Target, a DUF6794 domain-containing protein from Candidatus Accumulibacter: MKQKQWPATIDEAVGVVIATLSEEDKATISAMAESELIGLHMGLGAWIRNNLGLWSGNRSLLESTGAPNADDASMVIVEAVWERLREMVPKVH

Starting antibody Fv, numbered sequentially along each chain: VH: EVQLVESGGGLVQPGGSLRLSCAASGFTVSDAYMNWVRQAPGKGLEWVSWINGDGTEIYYADSVKGRFTISRDNAKNSLSLQMNSLRDEDTAVYYCARIPNSSLLNWIDVWGQGTTVTVSS VL: DIQMTQSPSSVSASVGDRVTITCRASQGISSLLAWYQQKPGKAPKFLIYAASTLVSGVPSRFSGSGSGTDFTLTISSLQPEDFATYYCLQKSSNSMTFGGGTKVEIK

The predicted pose of the binder on its target:
Amino acid sequence: MKQKQWPATIDEAVGVVIATLSEEDKATISAMAESELIGLHMGLGAWIRNNLGLWSGNRSLLESTGAPNADDASMVIVEAVWERLREMVPKVH
Amino acid sequence: EVQLVESGGGLVQPGGSLRLSCAASGFTVSDAYMNWVRQAPGKGLEWVSWINGDGTEIYYADSVKGRFTISRDNAKNSLSLQMNSLRDEDTAVYYCARIPNSSLLNWIDVWGQGTTVTVSS
Amino acid sequence: DIQMTQSPSSVSASVGDRVTITCRASQGISSLLAWYQQKPGKAPKFLIYAASTLVSGVPSRFSGSGSGTDFTLTISSLQPEDFATYYCLQKSSNSMTFGGGTKVEIK
Repeated sequence: MKQKQWPATIDEAVGVVIATLSEEDKATISAMAESELIGLHMGLGAWIRNNLGLWSGNRSLLESTGAPNADDASMVIVEAVWERLREMVPKVH
Repeated sequence: EVQLVESGGGLVQPGGSLRLSCAASGFTVSDAYMNWVRQAPGKGLEWVSWINGDGTEIYYADSVKGRFTISRDNAKNSLSLQMNSLRDEDTAVYYCARIPNSSLLNWIDVWGQGTTVTVSS
Repeated sequence: DIQMTQSPSSVSASVGDRVTITCRASQGISSLLAWYQQKPGKAPKFLIYAASTLVSGVPSRFSGSGSGTDFTLTISSLQPEDFATYYCLQKSSNSMTFGGGTKVEIK
């Protein structure tokens, strides 16, 4: 088993998440208000914590978020994903 | 075919203990978020507990925190619920339920048929 | 914690009727809501997720709508096999909450 190659920075993590999200999930997340993002803690947040190594030794990513623990770090990344998805909305002329 | 089969229910006195098991087939429990959900007679559904794929992350409903312990046995592909200090209000059918890790915004998609716990003097 | 208020608690309707069931969240949850059907003596069955997306194999007479705090499940033409209790579900930061349920009785 290859030691996984987790993203080391928020920008890398956001890229991995967006590449994994379905178009339906992207639409759901981008339509959320900031105050509603905590509702993703047991969904997207859990996926980030469990698949990007925040429990398992990805110190670089944890440190990149500035958060003291995996729970808070994952929510920093969720917010960054949300912000990136909102910037990606196509402009209509 | 994904299946969940609960066992271990029974009659127990208040203050007693009981251990429930859930055998999974058709998927690997470590690839999913596993849940217990209960339903008291004639009442609605109540979420009880959630555990992630490797057991590093666990949540409990406030009503059971400190009394119930969720765990998994990956060798047996199974989930367990240790219930201590049982009360009358813990009387319910207990369902094992899966949240698959195949989508980032997943929901409970498969339920077992339940096992009945009766807490009675 | 987010409270889910589901109404009505029961409804009696005839085959062919349109039935509407509501869930209200105590604060905004976007479209992060699922619906489940439970027949007597059976485990719940997954019907709808993301407020409005039908699970594969669910008949098209079922639909869901809503966003924010107010959500509906609609059965456009009630069938005898739709006799059941329906529940909404939302997830929060560290827990999940079902609505109280709506029992649909066919007359």

Every effect reported here rests on a computed assessment of a predicted structure, and nothing was measured.

Light-chain Tyr49His + Asn94Leu was predicted to be very harmful. Framework Tyr49 had no stable contact, and Asn94 in CDR-L3 only grazed target His41 and Met42. The mutant could not be placed reliably, and those sparse contacts did not explain why.

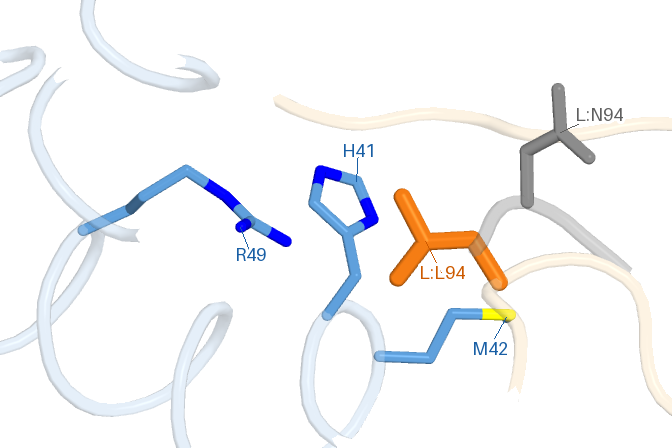
Light-chain Asn94Leu on the earlier pose near target His41, Met42 and Arg49, with the old side chain gray, the new orange and the target blue. These views use one predicted model apiece and draw its polar contacts as dashes; the text follows the consensus of the predictions, so the two can differ.

Heavy-chain Glu57Gln + Tyr59Ser with light-chain Thr53Arg was also predicted to be very harmful, leaving no trustworthy pose. In CDR-H2, Glu57 had formed a salt bridge with target Arg49, and Tyr59 had rested against target His41. Light-chain Thr53 had hydrogen-bonded to target Glu24. Neutral glutamine cannot form the salt bridge, one plausible cause among the three swaps.

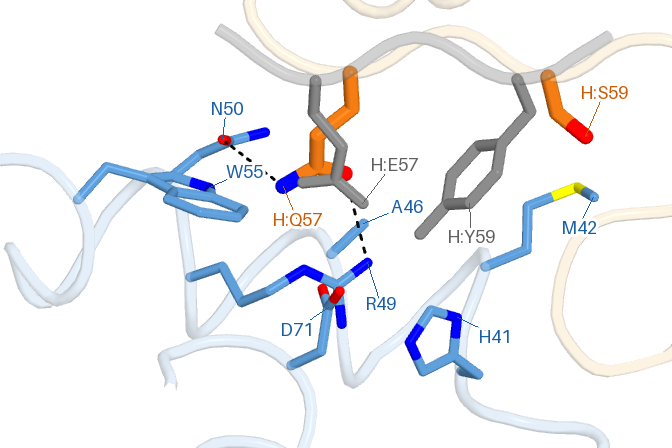
Heavy-chain Glu57Gln + Tyr59Ser near target His41, Arg49 and Trp55.

Heavy-chain Tyr33Thr with light-chain Ala50Asn + Ser92Gly was predicted to be harmless, but was not kept. The short threonine in CDR-H1 lost the ring's contact with target Ala46. Heavy-chain Glu57 picked up that alanine, perhaps compensating, while both light-chain positions stayed peripheral.

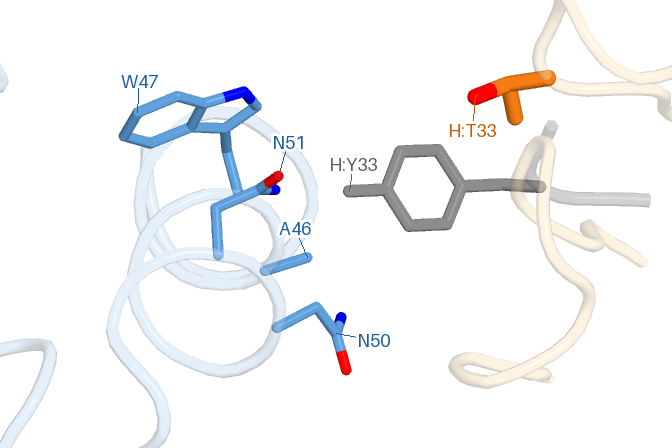
Heavy-chain Tyr33Thr near target Ala46 and Asn50.

The prediction for heavy-chain Asn101His + light-chain Lys91Leu was harmful. Histidine in CDR-H3 lost a faint contact with target Asn51, and leucine in CDR-L3 no longer brushed target Met42 or Gly43. The hydrogen bond from heavy-chain Glu57 to target Trp55 also disappeared.

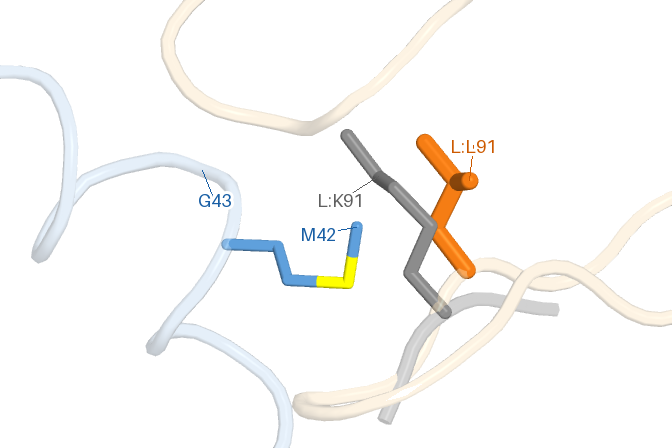
Light-chain Lys91Leu near target Met42 and Gly43.

Heavy-chain Glu57Lys + light-chain Gly28Ala was predicted to be very harmful, with no dependable placement. Gly28 in CDR-L1 had only skimmed target Glu36. The charge reversal seemed the likelier cause, since lysine would repel target Arg49 where glutamate had paired with it.

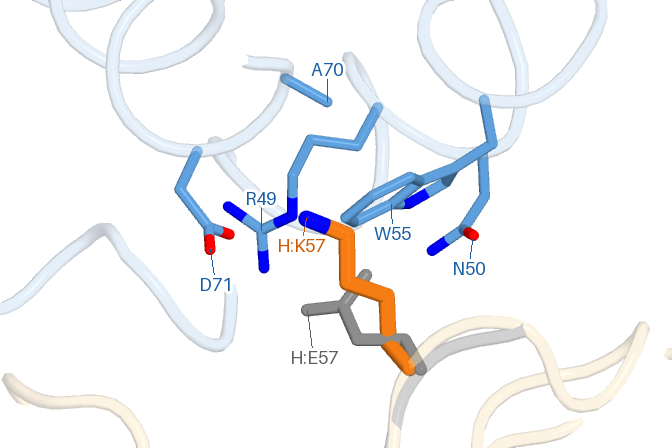
Heavy-chain Glu57Lys on the earlier pose near target Arg49, Trp55 and Asp71.

Heavy-chain Gly53Leu with light-chain Ser30Gly + Thr53Asn was predicted to be very helpful and became the best design so far. Leucine gave CDR-H2 new packing against target Asn50. Gly30 gave up contact with target Met32 but kept the backbone hydrogen bond to target Glu36. In CDR-L2, Asn53 only brushed target Glu24, whose hydrogen bond passed to light-chain Tyr49, and heavy-chain Leu105 reached target Ile29. No single swap could be credited.

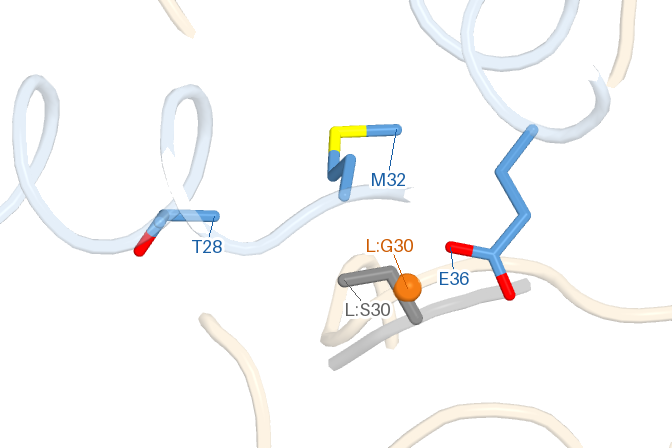
Light-chain Ser30Gly near target Met32 and Glu36.

On that background, heavy-chain Tyr33Ile + Glu57Asp was predicted to be harmful. Isoleucine lost target Ala46, while the shorter aspartate kept its salt bridge to target Arg49 but stopped packing against it. The backbone bond between heavy-chain Leu104 and target Leu44 went too, suggesting a wider disturbance.

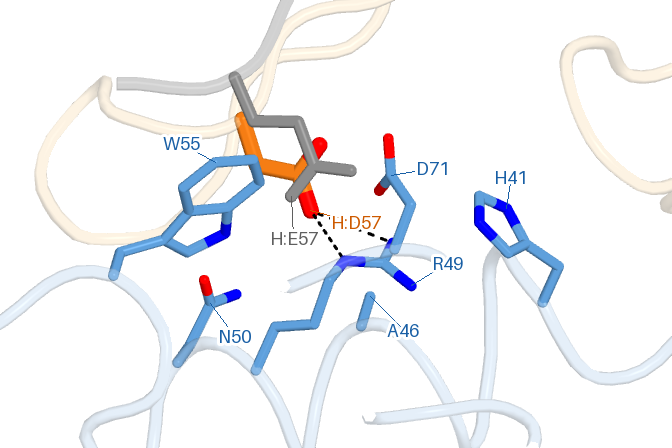
Heavy-chain Glu57Asp near target Arg49 and Trp55.

Heavy-chain Trp50Ala + light-chain Ser93Gly came out as harmful in the prediction. The large CDR-H2 indole had covered target Met42 and Ala46, and alanine held neither. Gly93 kept a backbone bond to target His41 and added one to Ile38, but lost packing on both. Reduced surface burial was a plausible cost.

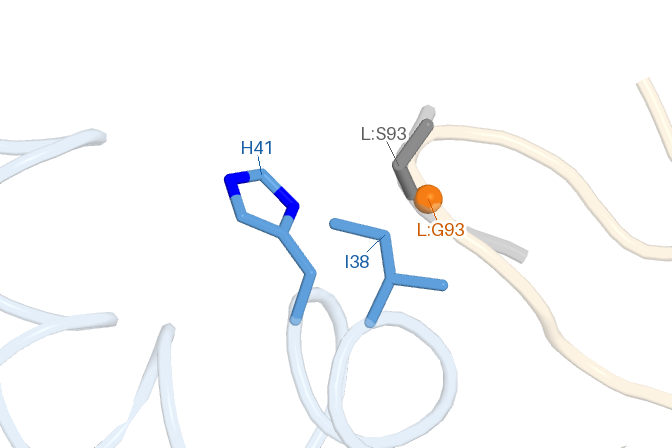
Light-chain Ser93Gly near target Ile38 and His41.

Heavy-chain Tyr33Phe + light-chain Met96Trp was predicted to be helpful, and both swaps were carried forward. Without its hydroxyl, the ring lay against target Asn50 as well as Ala46, and heavy-chain Asn106 settled onto target Gly43. Trp96 in CDR-L3 only grazed target Met42, as methionine had.

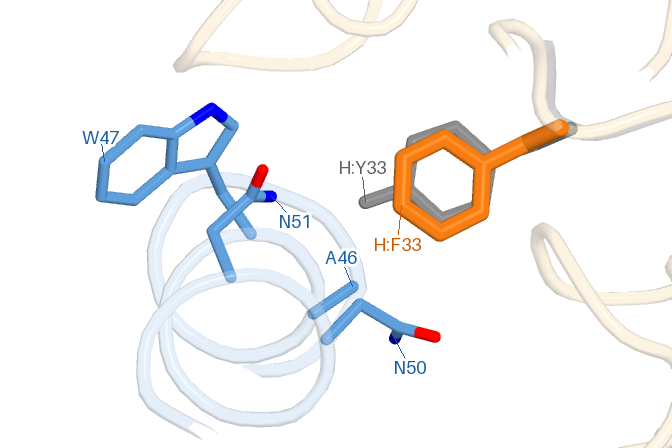
Heavy-chain Tyr33Phe near target Ala46 and Asn50.

Heavy-chain Asn52Met + light-chain Gly28Tyr was predicted to be very harmful. Methionine in CDR-H2 spread over target Ala46, Trp47 and Asn50 but lost asparagine's hydrogen bond to the last. Tyr28 leaned on target Glu36. Despite that extra packing, heavy-chain Phe33, Asn101 and Asn106 each lost a contact, so the added bulk may have unsettled the fit.

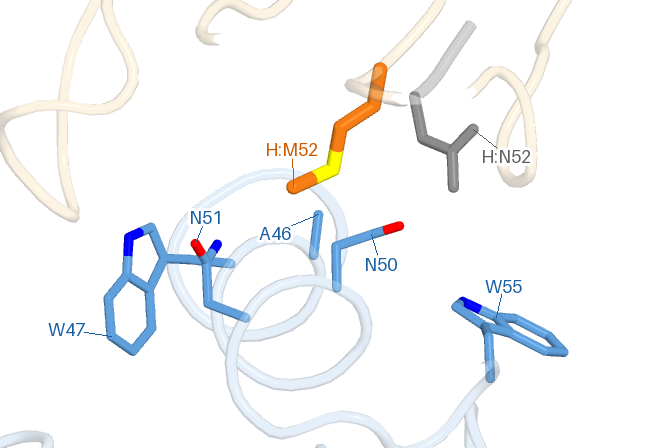
Heavy-chain Asn52Met near target Ala46, Trp47 and Asn50.

For heavy-chain Asn52Tyr + Asp54Ser + Glu57Asp, all in CDR-H2, the predicted effect was harmful. Tyrosine hydrogen-bonded to target Asn51, serine and aspartate did so to target Asn50, and the salt bridge survived. However, heavy-chain Asn101 lost its bonds to target Trp47 and Asn51, so one loop apparently gained at another's expense.

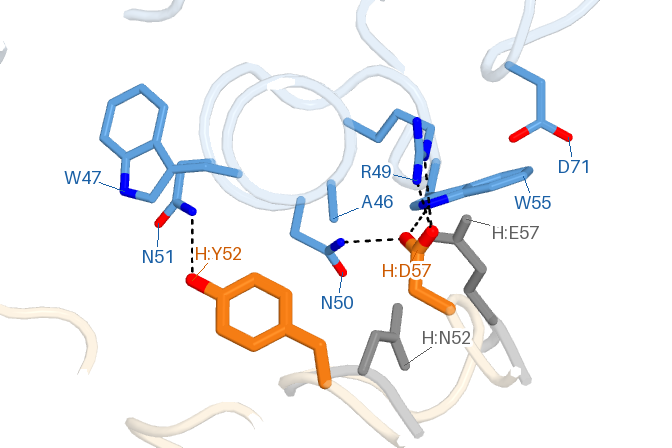
Heavy-chain Asn52Tyr + Glu57Asp near target Arg49, Asn50 and Asn51.

Light-chain Tyr49Leu + Ser93Thr was predicted to be harmless and was not adopted. Leucine dropped the hydrogen bond to target Glu24, which suggested that bond was dispensable here. Threonine preserved serine's contacts with target Ile38 and His41, adding packing against the histidine.

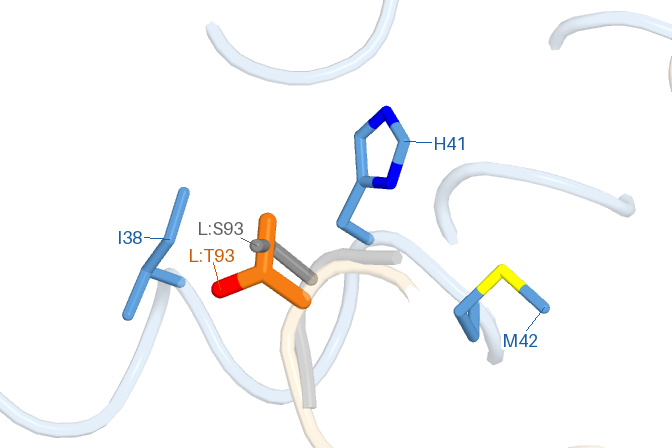
Light-chain Ser93Thr near target Ile38 and His41.

Heavy-chain Asn106Gly + light-chain Lys91Gln, predicted to be helpful, became the best design so far. Glycine in CDR-H3 only brushed target Gly43, where asparagine had packed, and glutamine kept just a faint touch on target Gly39. Light-chain Asn94 gained packing on target Met42, while light-chain Ser93 lost its contacts with target Ile38 and His41. These shifts did not readily explain the gain, though less bulk and charge may suit this glycine-bearing helix face.

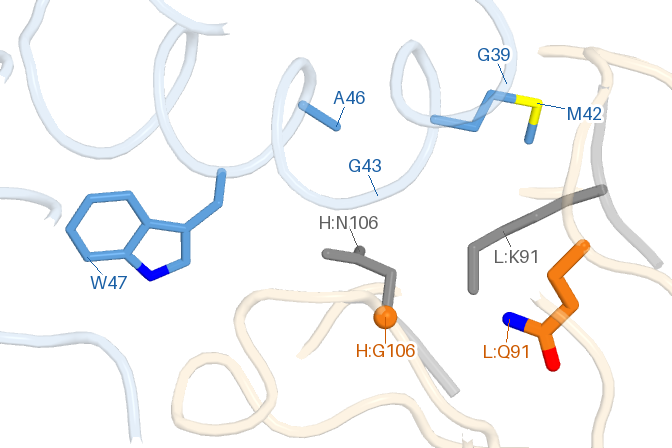
Heavy-chain Asn106Gly + light-chain Lys91Gln near target Gly39, Met42 and Gly43.

Light-chain Asn53Thr + Ser92Gly was predicted to be harmless and was not kept. Threonine touched target Glu24 more lightly than asparagine had, and either residue at 92 merely skimmed target Gly39. Restoring threonine without penalty hinted that it was the other swaps that drove the earlier large gain.

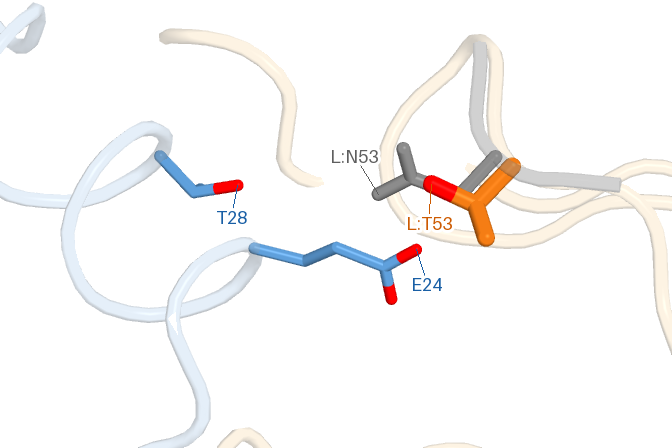
Light-chain Asn53Thr near target Glu24 and Thr28.

Heavy-chain Leu53Gly + light-chain Trp96Tyr was likewise harmless by prediction, leaving the best design so far unchanged. Glycine replaced leucine's packing on target Asn50 with a backbone hydrogen bond, and tyrosine sat against target Met42 as tryptophan by then did. Both sites seemed to accept alternatives.

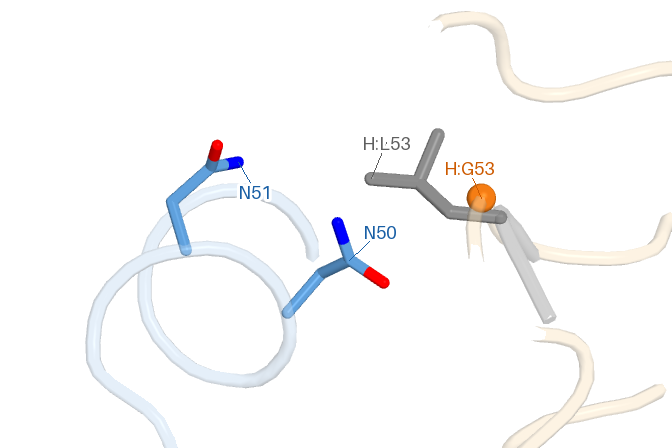
Heavy-chain Leu53Gly near target Asn50 and Asn51.

Heavy-chain Phe33Ile + Leu105Pro was predicted to be very harmful, and the mutant had no reliable pose. Phe33 had covered target Ala46 and Asn50, while Leu105 had lain along target Asp25, Thr28 and Ile29. Isoleucine at 33 had appeared in a less damaging mutant, so proline probably added to the harm by shrinking the side chain and constraining CDR-H3.

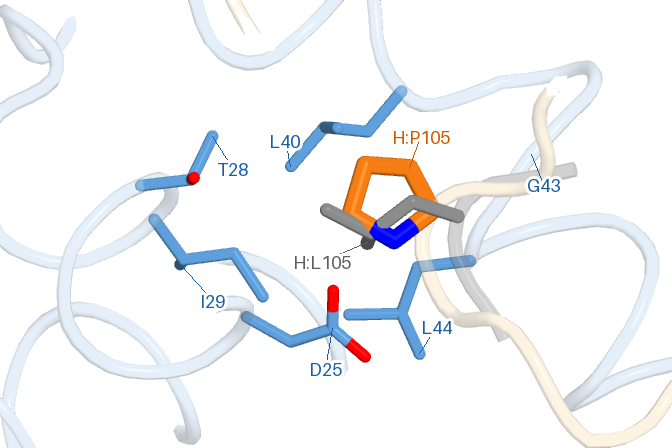
Heavy-chain Leu105Pro near target Asp25, Thr28 and Ile29.

The predicted effect of heavy-chain Phe33Tyr + light-chain Ser92Gly was neutral, and neither swap was retained. Tyrosine held target Ala46 but lost target Asn50, which gained a hydrogen bond from heavy-chain Glu57. Gly92 stayed marginal. Either aromatic ring therefore seemed adequate in this background.

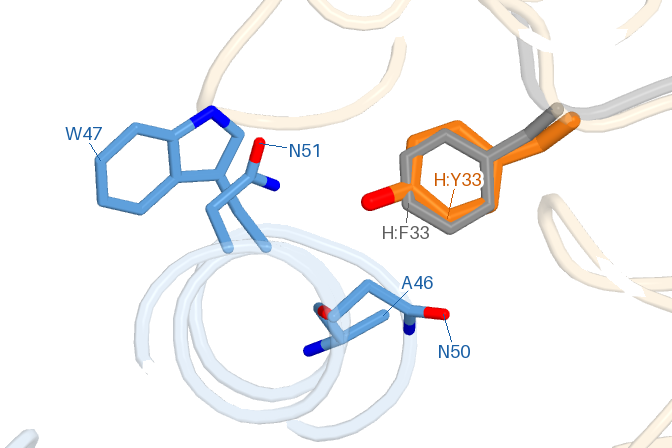
Heavy-chain Phe33Tyr near target Ala46 and Asn50.

Heavy-chain Thr56Ser + light-chain Asn94Arg was predicted to be harmless and was not carried forward. Serine in CDR-H2 grazed target Trp55 just as threonine had. The longer arginine reached target His41 as well as Met42, without evident benefit.

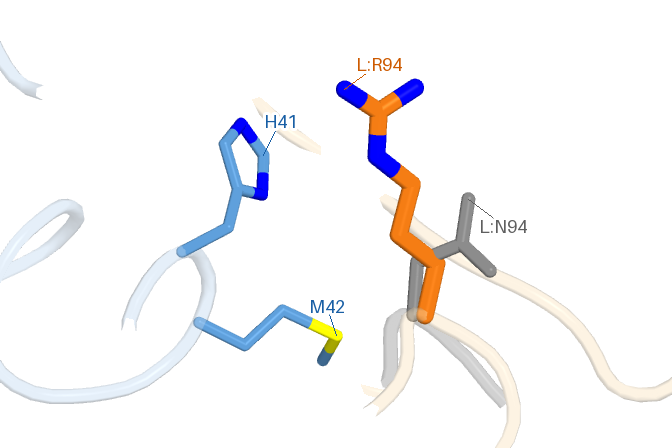
Light-chain Asn94Arg near target His41 and Met42.

The best design overall carried heavy-chain Tyr33Phe + Gly53Leu + Asn106Gly and light-chain Ser30Gly + Thr53Asn + Lys91Gln + Met96Trp. Together these were predicted to be very helpful relative to the start, with a confidently modelled interface.

Its sequence: VH: EVQLVESGGGLVQPGGSLRLSCAASGFTVSDAFMNWVRQAPGKGLEWVSWINLDGTEIYYADSVKGRFTISRDNAKNSLSLQMNSLRDEDTAVYYCARIPNSSLLGWIDVWGQGTTVTVSS VL: DIQMTQSPSSVSASVGDRVTITCRASQGIGSLLAWYQQKPGKAPKFLIYAASNLVSGVPSRFSGSGSGTDFTLTISSLQPEDFATYYCLQQSSNSWTFGGGTKVEIK

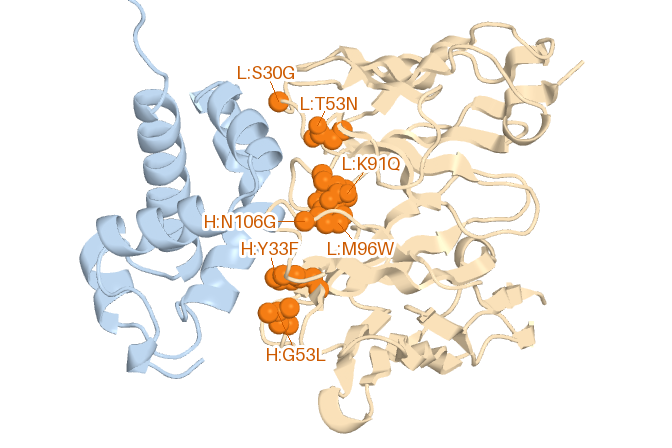
The final complex, with the target pale blue, the binder pale orange and side chains that differ from the start as orange spheres.

The predictions favored a binder with hydrophobic CDR-H3 side chains against the target's helices: heavy-chain Leu104 on target Thr20, Leu21, Leu44 and Trp47, and heavy-chain Leu105 on target Asp25, Thr28 and Ile29. Light-chain Leu32 covered target Met32, Gly39 and Leu40, although it and Leu104 were never varied. Around target Met42 and Ala46, the preference was for aromatics, namely heavy-chain Trp50 and either Phe or Tyr at heavy-chain 33, with Trp or Tyr at light-chain 96.

The favored polar contacts were heavy-chain Glu57 with target Arg49 and Trp55, heavy-chain Asn52 with target Asn50, and heavy-chain Asn101 with target Trp47 and Asn51. Near target Gly39 and Gly43, heavy-chain Gly106 and neutral light-chain Gln91 did well as a pair.

Since every swap came with others, the warnings remain inferences. On the heavy chain, the predictions argued against removing or reversing the charge at 57, enlarging 52, truncating 50 and putting proline at 105. On the light chain, they argued against combining His49 with Leu94.